User: How does a small helical binder grip a surface that mixes greasy side chains with charged ones? The target is a bacterial histidine kinase, possibly just one domain of it.

Target sequence: MALILVIDDSTFQRHMIRTMVESAGHHVLEASNGREGLQLLGSKKPDCVLMDLIMPELNGFSMLKTFQGSHSKIPVVIVTADIQQSTYKQCLELGAVAVLNKPLRPDELHKTIQKALGVKDQAA

Starting binder, 63 residues: QQRGLSIDELERRAYRAFMRLMRVMMRNAREGRSEEDEEEEERMFRAFSRAYRAFTRALRRQQ

Predicted starting complex, target first:
Amino acid sequence: MALILVIDDSTFQRHMIRTMVESAGHHVLEASNGREGLQLLGSKKPDCVLMDLIMPELNGFSMLKTFQGSHSKIPVVIVTADIQQSTYKQCLELGAVAVLNKPLRPDELHKTIQKALGVKDQAA
Amino acid sequence: QQRGLSIDELERRAYRAFMRLMRVMMRNAREGRSEEDEEEEERMFRAFSRAYRAFTRALRRQQ
């Protein structure tokens, strides 16, 4: 069981993602924007971040750059409606451990979270 | 045939399809998951995806 931070500005998306994450036996923190997400990242120390790429104001690329410039080792999984290969490559170059397409498959999300949590354990 | 459905109705349809999928997947995880169960889950995910795309398409047109 782990603590998963979900950052997405859509209430509908956050509810679906929360349901999937909780069904896998994890606890969820929700953020509706990048600023709130950074605040929770610093104060709550989640084990993994699931983050929407397209958000108003502070988008997922900017968030990844912020994470790369910090000393945080928390794995970040990007969730996006954007299917362009250049987007996937850019996210991975900025340090994301995986990129998943919306709508999410529950089984794929569960496996991706387990893989991300394994990366965190190995880095310890 | 689905012309005139409100954004709210499209959202509810997508959410219902999602919840049906989740209930089946959680049951199968508890009780054992056969290849037939995997095929059923795939069909249900496709139905959810269609409802989801209908909702998101309508939302974009409203904006």
């Amino acid at each position: 069981m782990a603590l998963i931070l979900v950052i997405d500005d859509s209430t509908f998306q956050r509810h679906m993602i929360r349901t999937m994450v909780e069904s896998a036996g994890h606890h969820v923190l929700e953020a509706s924007n990048g600023r709130e997400g950074l605040q929770l990242l610093g104060s709550k120390k989640p084990d993994c971040v699931l983050m929407d790429l397209i958000m108003p104001e502070l988008n997922g690329f900017s968030m990844l750059k912020t994470f790369q410039g910090s000393h945080s080792k928390i794995p970040v999984v990007i969730v996006t409606a954007d299917i362009q290969q250049s987007t996937y490559k850019q996210c991975l170059e900025l340090g994301a451990v995986a990129v998943l397409n919306k709508p999410l498959r529950p089984d794929e999300l569960h496996k991706t979270i387990q893989k991300a949590l394994g990366v965190k354990d190995q880095a310890a | 045939q689905q012309r005139g459905l409100s954004i709210d109705e499209l959202e509810r349809r997508a959410y219902r399809a999602f919840m049906r999928l989740m209930r089946v997947m959680m049951r199968n995880a508890r009780e054992g998951r056969s290849e037939e169960d995997e095929e059923e889950e795939e069909r249900m995910f496709r139905a959810f995806s269609r409802a989801y795309r209908a909702f998101t398409r309508a939302l974009r047109r409203q904006q």

Reply: It has to cover nonpolar groups without stranding charges away from water. Here, target Phe12, Met16, Thr19 and Met20 lie on a helix, beside a loop carrying Lys102, Pro103, Leu104 and Arg105, followed by Pro106. All structures and outcomes are computed, so experiments might show something different.

User: The first trial is E11L/Y15F. Binder Glu11 and Tyr15, in helix 1, both touch target Phe12. Any binding benefit?

Reply: None; it's a predicted liability. Both replacements still meet target Phe12, and Phe15 adds target His15, so the contacts don't explain the loss. The starting design remains the reference.

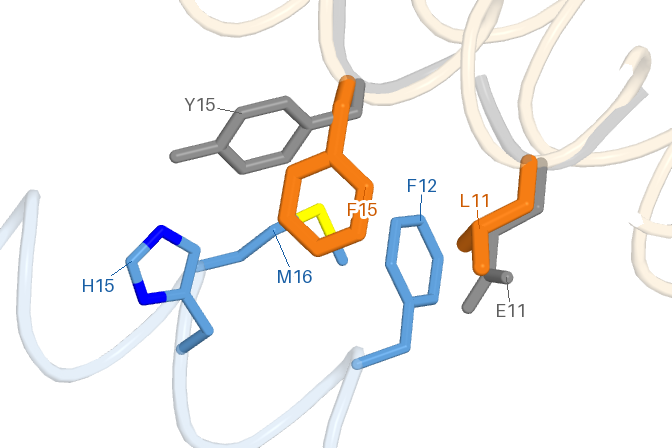
E11L/Y15F near target Phe12, His15 and Met16, with old side chains gray, new ones orange and target residues blue. Each close-up shows one of several predicted models, with close polar atoms joined by dashes; some don't hold up in repeat predictions, and the text doesn't count them.

User: Binder Phe18 covers target Met16, Thr19 and Met20. Tyr52, in helix 2, touches target Phe12, Met16, Lys102 and Pro103 and hydrogen-bonds to Gln13. Does F18E/Y52Q cost us binding?

Reply: Yes, a great deal in the prediction. No reliable pose emerges, perhaps because polar groups replace two rings that cover greasy surface.

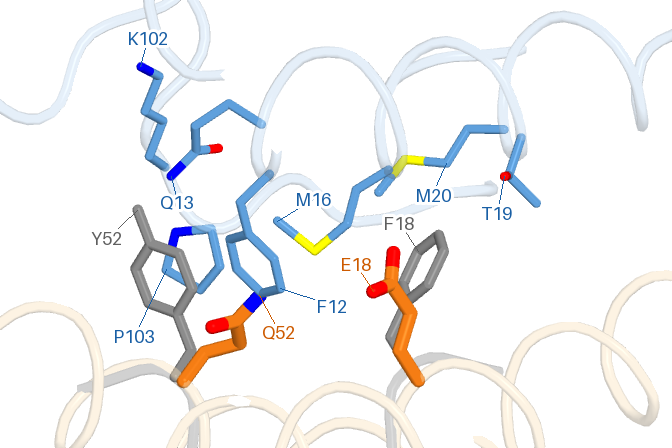
F18E/Y52Q laid onto the reference pose, near target Met16, Met20 and Pro103.

User: Binder Met22 lies against target Thr19, Met20 and Pro106. Evaluate M22L/Y52A: better, worse or equivalent?

Reply: A far worse predicted binder, with no trustworthy placement. Leucine stays nonpolar, so losing the tyrosine ring is the likelier cause, though neither mutation is isolated.

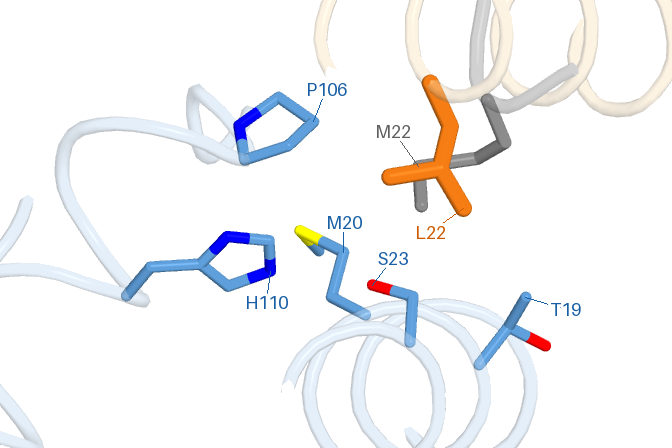
M22L near target Thr19, Met20 and Pro106.

User: Binder Leu21 touches target Pro106, and Phe45 rests on target Leu104 and Arg105. Does L21M/F45Q/Y52L bind more tightly than the reference?

Reply: No; predicted binding is much weaker, and the pose is uncertain. Removing two rings from helix 2 may leave the target loop poorly covered.

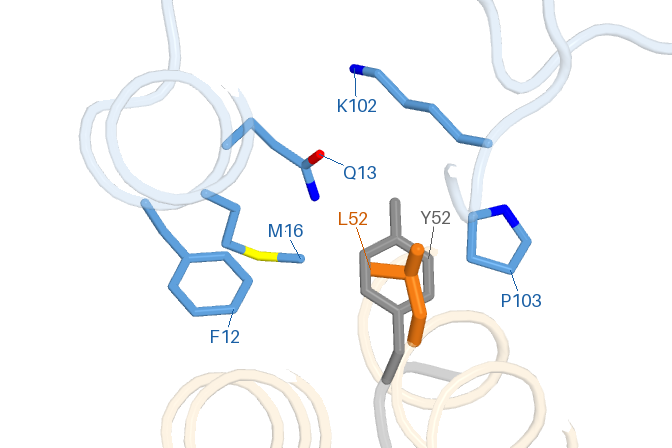
Y52L near target Gln13, Met16 and Pro103.

User: F18K/Y52D replaces the two binder rings flanking target Met16. Would it bind better or worse?

Reply: Far worse than the reference, by prediction, with no convincing complex. Burying charges against methionine is probably costly.

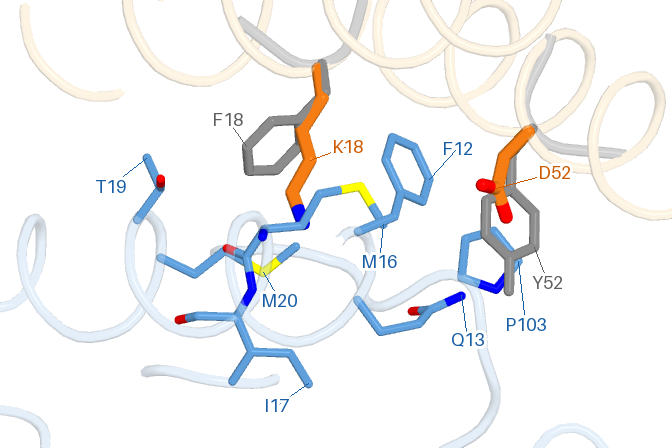
F18K/Y52D superposed on the reference pose, near target Met16, Met20 and Pro103.

User: Is F18R/L21K tolerated, at the binder positions facing target Met16, Met20 and Pro106?

Reply: No, predicted affinity falls sharply and the placement is unreliable. Tyr52 is intact here, suggesting that helix 1's nonpolar face matters in itself.

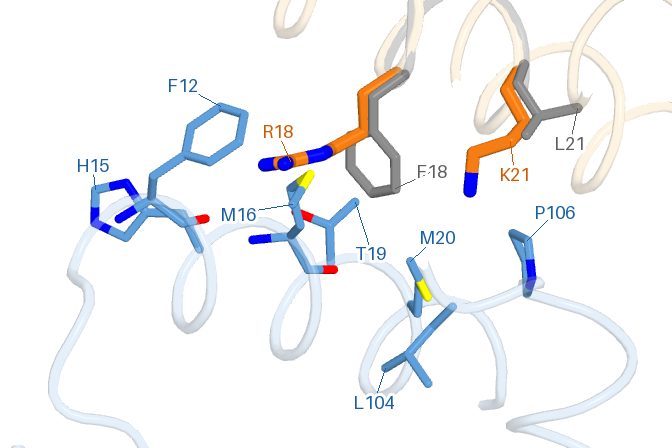
F18R/L21K overlaid on the reference pose, near target Met16, Met20 and Pro106.

User: Binder Glu11 touches target Phe12, binder Met19 grazes target Thr19, and Glu42 forms a salt bridge with target Arg105. Any benefit from E11R/M19V/E42Y?

Reply: None; it's a large predicted liability. Arg11 keeps its contact, Val19 has no steady one, and Tyr42 only brushes target Arg105. Tyr52 also stops packing against target Gln13. The missing salt bridge plausibly contributes.

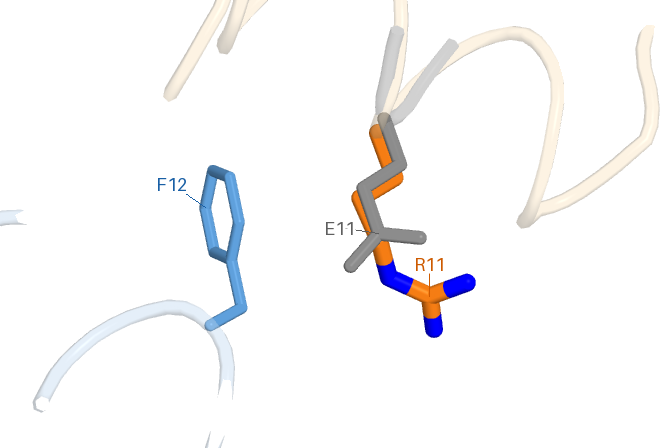
E11R beside target Phe12.

User: Binder Leu21 and Phe45 cover target Leu104 through Pro106. Does L21P/F45M cost anything?

Reply: Yes, a heavy predicted loss, with no dependable pose. Proline may disrupt helix 1, and methionine lacks the ring's flat face.

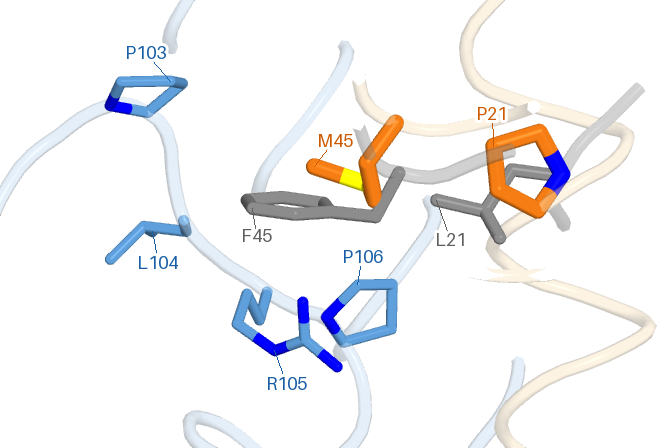
L21P/F45M near target Leu104, Arg105 and Pro106.

User: Evaluate E11D/F18T/L21I, at binder positions touching target Phe12, Met16, Thr19, Met20 and Pro106.

Reply: A much worse binder, as modelled. Asp11 and Ile21 lose steady contact, and Thr18 reaches only target Phe12 and Met16. Binder Met22 trades target Pro106 for Met16, Met26 gains target Thr19 and Met20, and Phe45 leaves target Leu104. The binder seems to shift, perhaps filling the space Phe18 leaves.

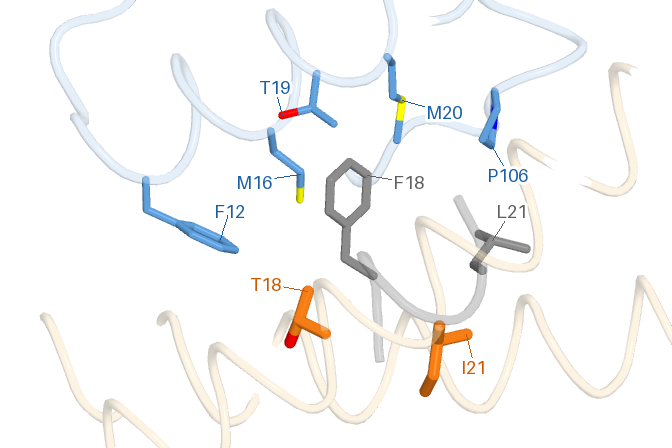
E11D/F18T/L21I, showing positions 18 and 21 near target Met16, Met20 and Pro106.

User: Binder Tyr15 meets target Phe12, while Phe45 meets target Leu104 and Arg105. Does Y15M/F45E bind more tightly?

Reply: No; expected binding is far weaker, and no pose is credible. Glutamate could in principle pair with target Arg105, but probably cannot replace a ring's packing.

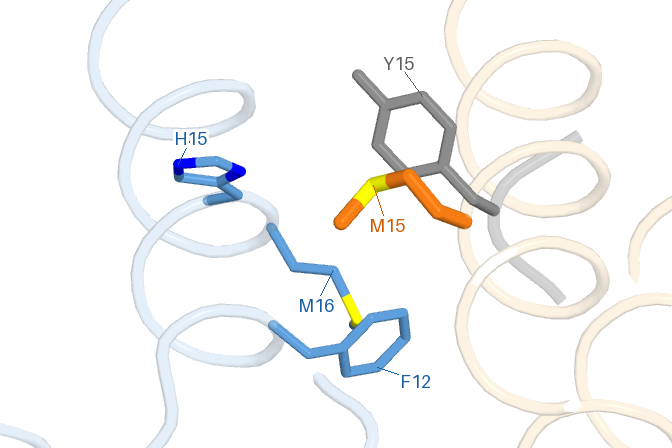
Y15M near target Phe12, His15 and Met16.

User: Binder Glu11 touches target Phe12, and Ser49 only skims target Pro103. Would E11Q/S49Q bind better or worse?

Reply: Better than the reference, by prediction. Gln11 keeps target Phe12 and Gln49 settles against target Pro103, although Tyr52 loses target Phe12. Removing a charge beside a ring could help, as could the longer reach at 49. This becomes the reference.

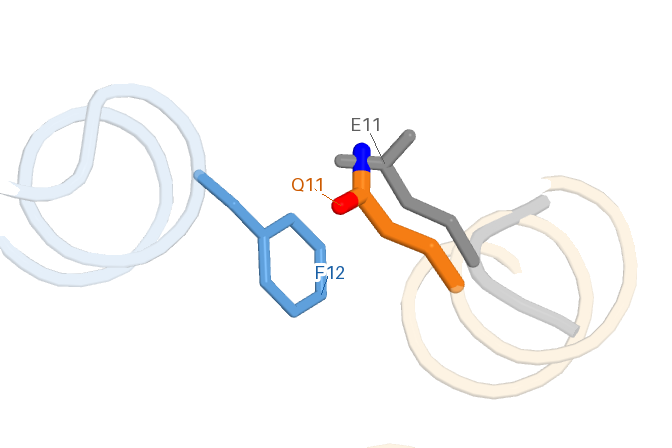
E11Q beside target Phe12.

User: Binder Leu21 touches target Pro106, Phe45 now spans target Pro103 to Arg105, and Tyr52 links target Gln13 and Met16 to the loop. Is L21F/F45M/Y52D tolerated?

Reply: No, predicted affinity drops steeply, without a reliable pose. A new ring at 21 apparently cannot offset losing two on helix 2.

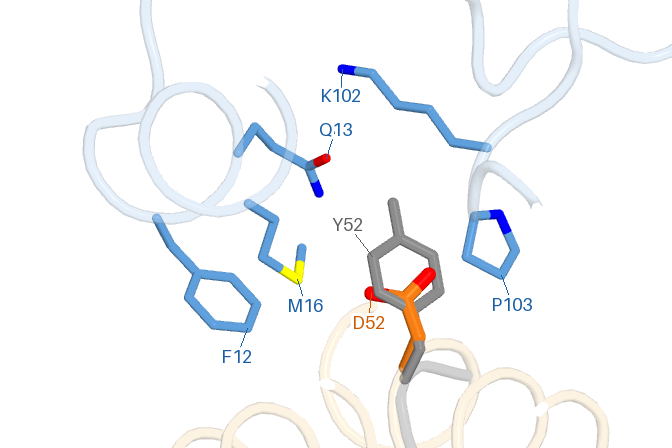
Y52D laid onto the reference pose, near target Gln13, Met16 and Pro103.

User: Binder Ala14 grazes target Phe12, Phe45 covers target Pro103 to Arg105, and Arg53 has no steady partner. Any benefit from A14V/F45W/R53F?

Reply: Yes, a predicted benefit. Val14 meets target Phe12 and Met16, Trp45 keeps the loop contacts, and Phe53 reaches target Pro103. Gln49 gives up that proline, Tyr52 loses target Met16, and Met25 moves from target Asp107 to Arg105. Added nonpolar coverage probably outweighs binder Glu41 nearing the like-charged target Asp107, though no single mutation can be credited. All three enter the reference.

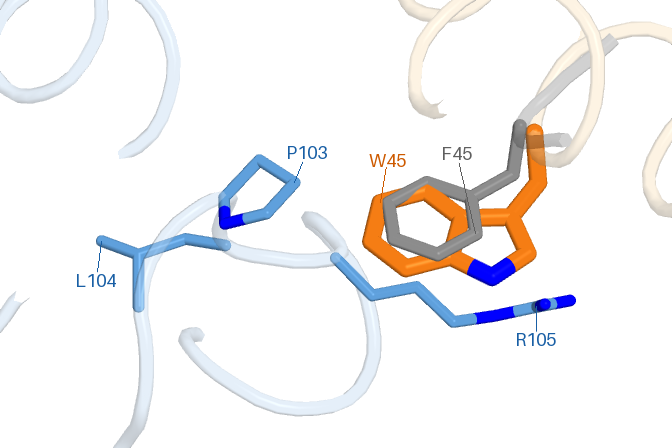
F45W against target Pro103, Leu104 and Arg105.

User: Binder Gln11 and Tyr15 touch target Phe12, Tyr15 now also hydrogen-bonds to target His15, and Met22 covers target Thr19, Met20 and Pro106. Does Q11Y/Y15E/M22S cost binding?

Reply: Yes, the predicted loss is large. Tyr11 keeps target Phe12, but Glu15 only brushes target His15, and Ser22 target Thr19. Val14 loses target Met16, and Tyr52 trades packing on target Gln13 for Phe12. The smaller side chains at 15 and 22 likely leave gaps.

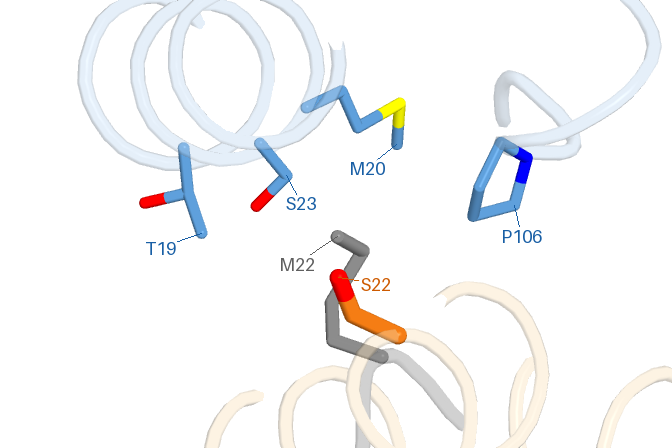
M22S near target Thr19, Met20 and Pro106.

User: Binder Met22 spans target Met20 and Pro106, and Trp45 covers target Pro103 to Arg105. Evaluate M22Q/W45R.

Reply: A far worse predicted binder, with no firm placement. Glutamine brings polarity to a greasy patch, and arginine may repel target Arg105.

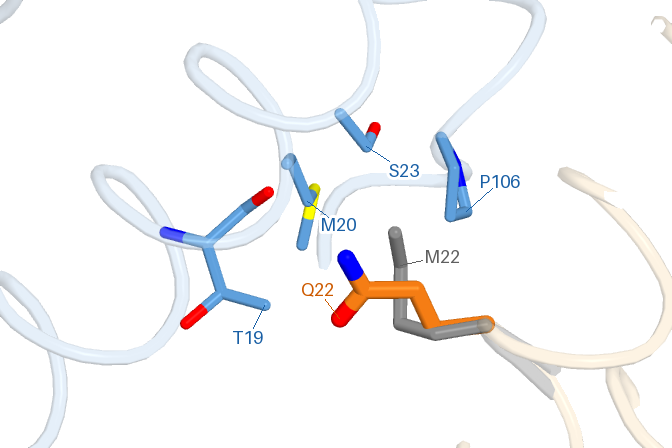
M22Q superposed on the reference pose, near target Thr19, Met20 and Pro106.

User: Binder Ser6, in a loop, has no steady contact, and Phe55 touches target Phe12. Does S6T/F55H bind more tightly?

Reply: No, predicted binding is essentially unchanged. Thr6 stays clear and His55 still meets target Phe12, so a more polar ring seems acceptable there. The reference stays as it is.

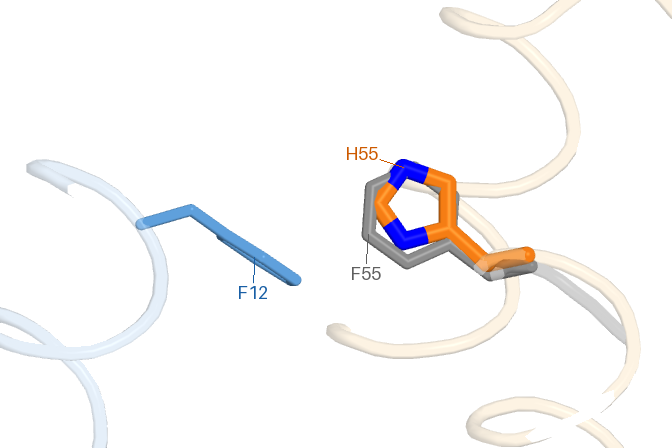
F55H beside target Phe12.

User: Binder Gln11 and Tyr15 flank target Phe12, Tyr15 bonds to target His15, and Leu21 touches target Pro106. Would Q11L/Y15Q/L21K bind better or worse?

Reply: Much worse than the reference, by prediction, and the pose is unresolved. Losing the ring at 15 and placing a charge against proline could both contribute.

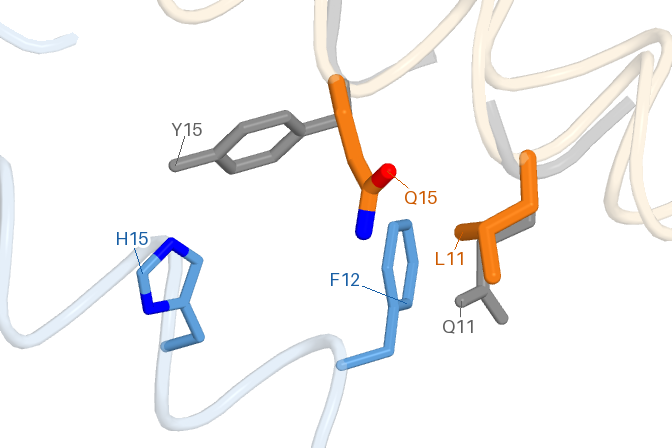
Q11L and Y15Q near target Phe12 and His15.

User: Which design is best overall, and what does this target want?

Reply: The best predicted binder carries E11Q/A14V/F45W/S49Q/R53F, and its interface is modelled with confidence.

Final sequence: QQRGLSIDELQRRVYRAFMRLMRVMMRNAREGRSEEDEEEEERMWRAFQRAYFAFTRALRRQQ

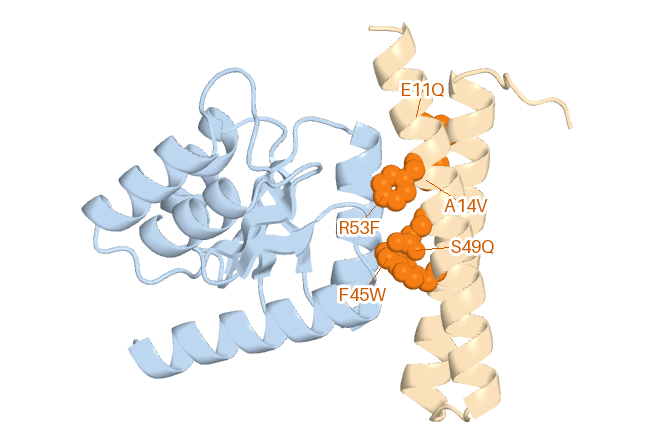
The final complex, with the target pale blue, the binder pale orange and side chains differing from the start as orange spheres.

The predictions favor a broad nonpolar face on both binder helices. On helix 1, Phe18, Leu21 and Met22 cover target Met16, Thr19, Met20 and Pro106, while Gln11, Val14 and Tyr15 gather around target Phe12. On helix 2, they favor aromatic rings at 45, 52 and 53 against the loop around target Pro103, alongside the unvaried Phe48. Polar groups suit specific partners: Tyr15 with target His15, Tyr52 with target Gln13, and Glu42 with target Arg105. Position 55 accepts phenylalanine or histidine.

They disfavor charged or small polar side chains at 18, 21 and 22, proline within helix 1, and losing the rings at 45 and 52. Every trial combines mutations, so these preferences are inferred from patterns across variants.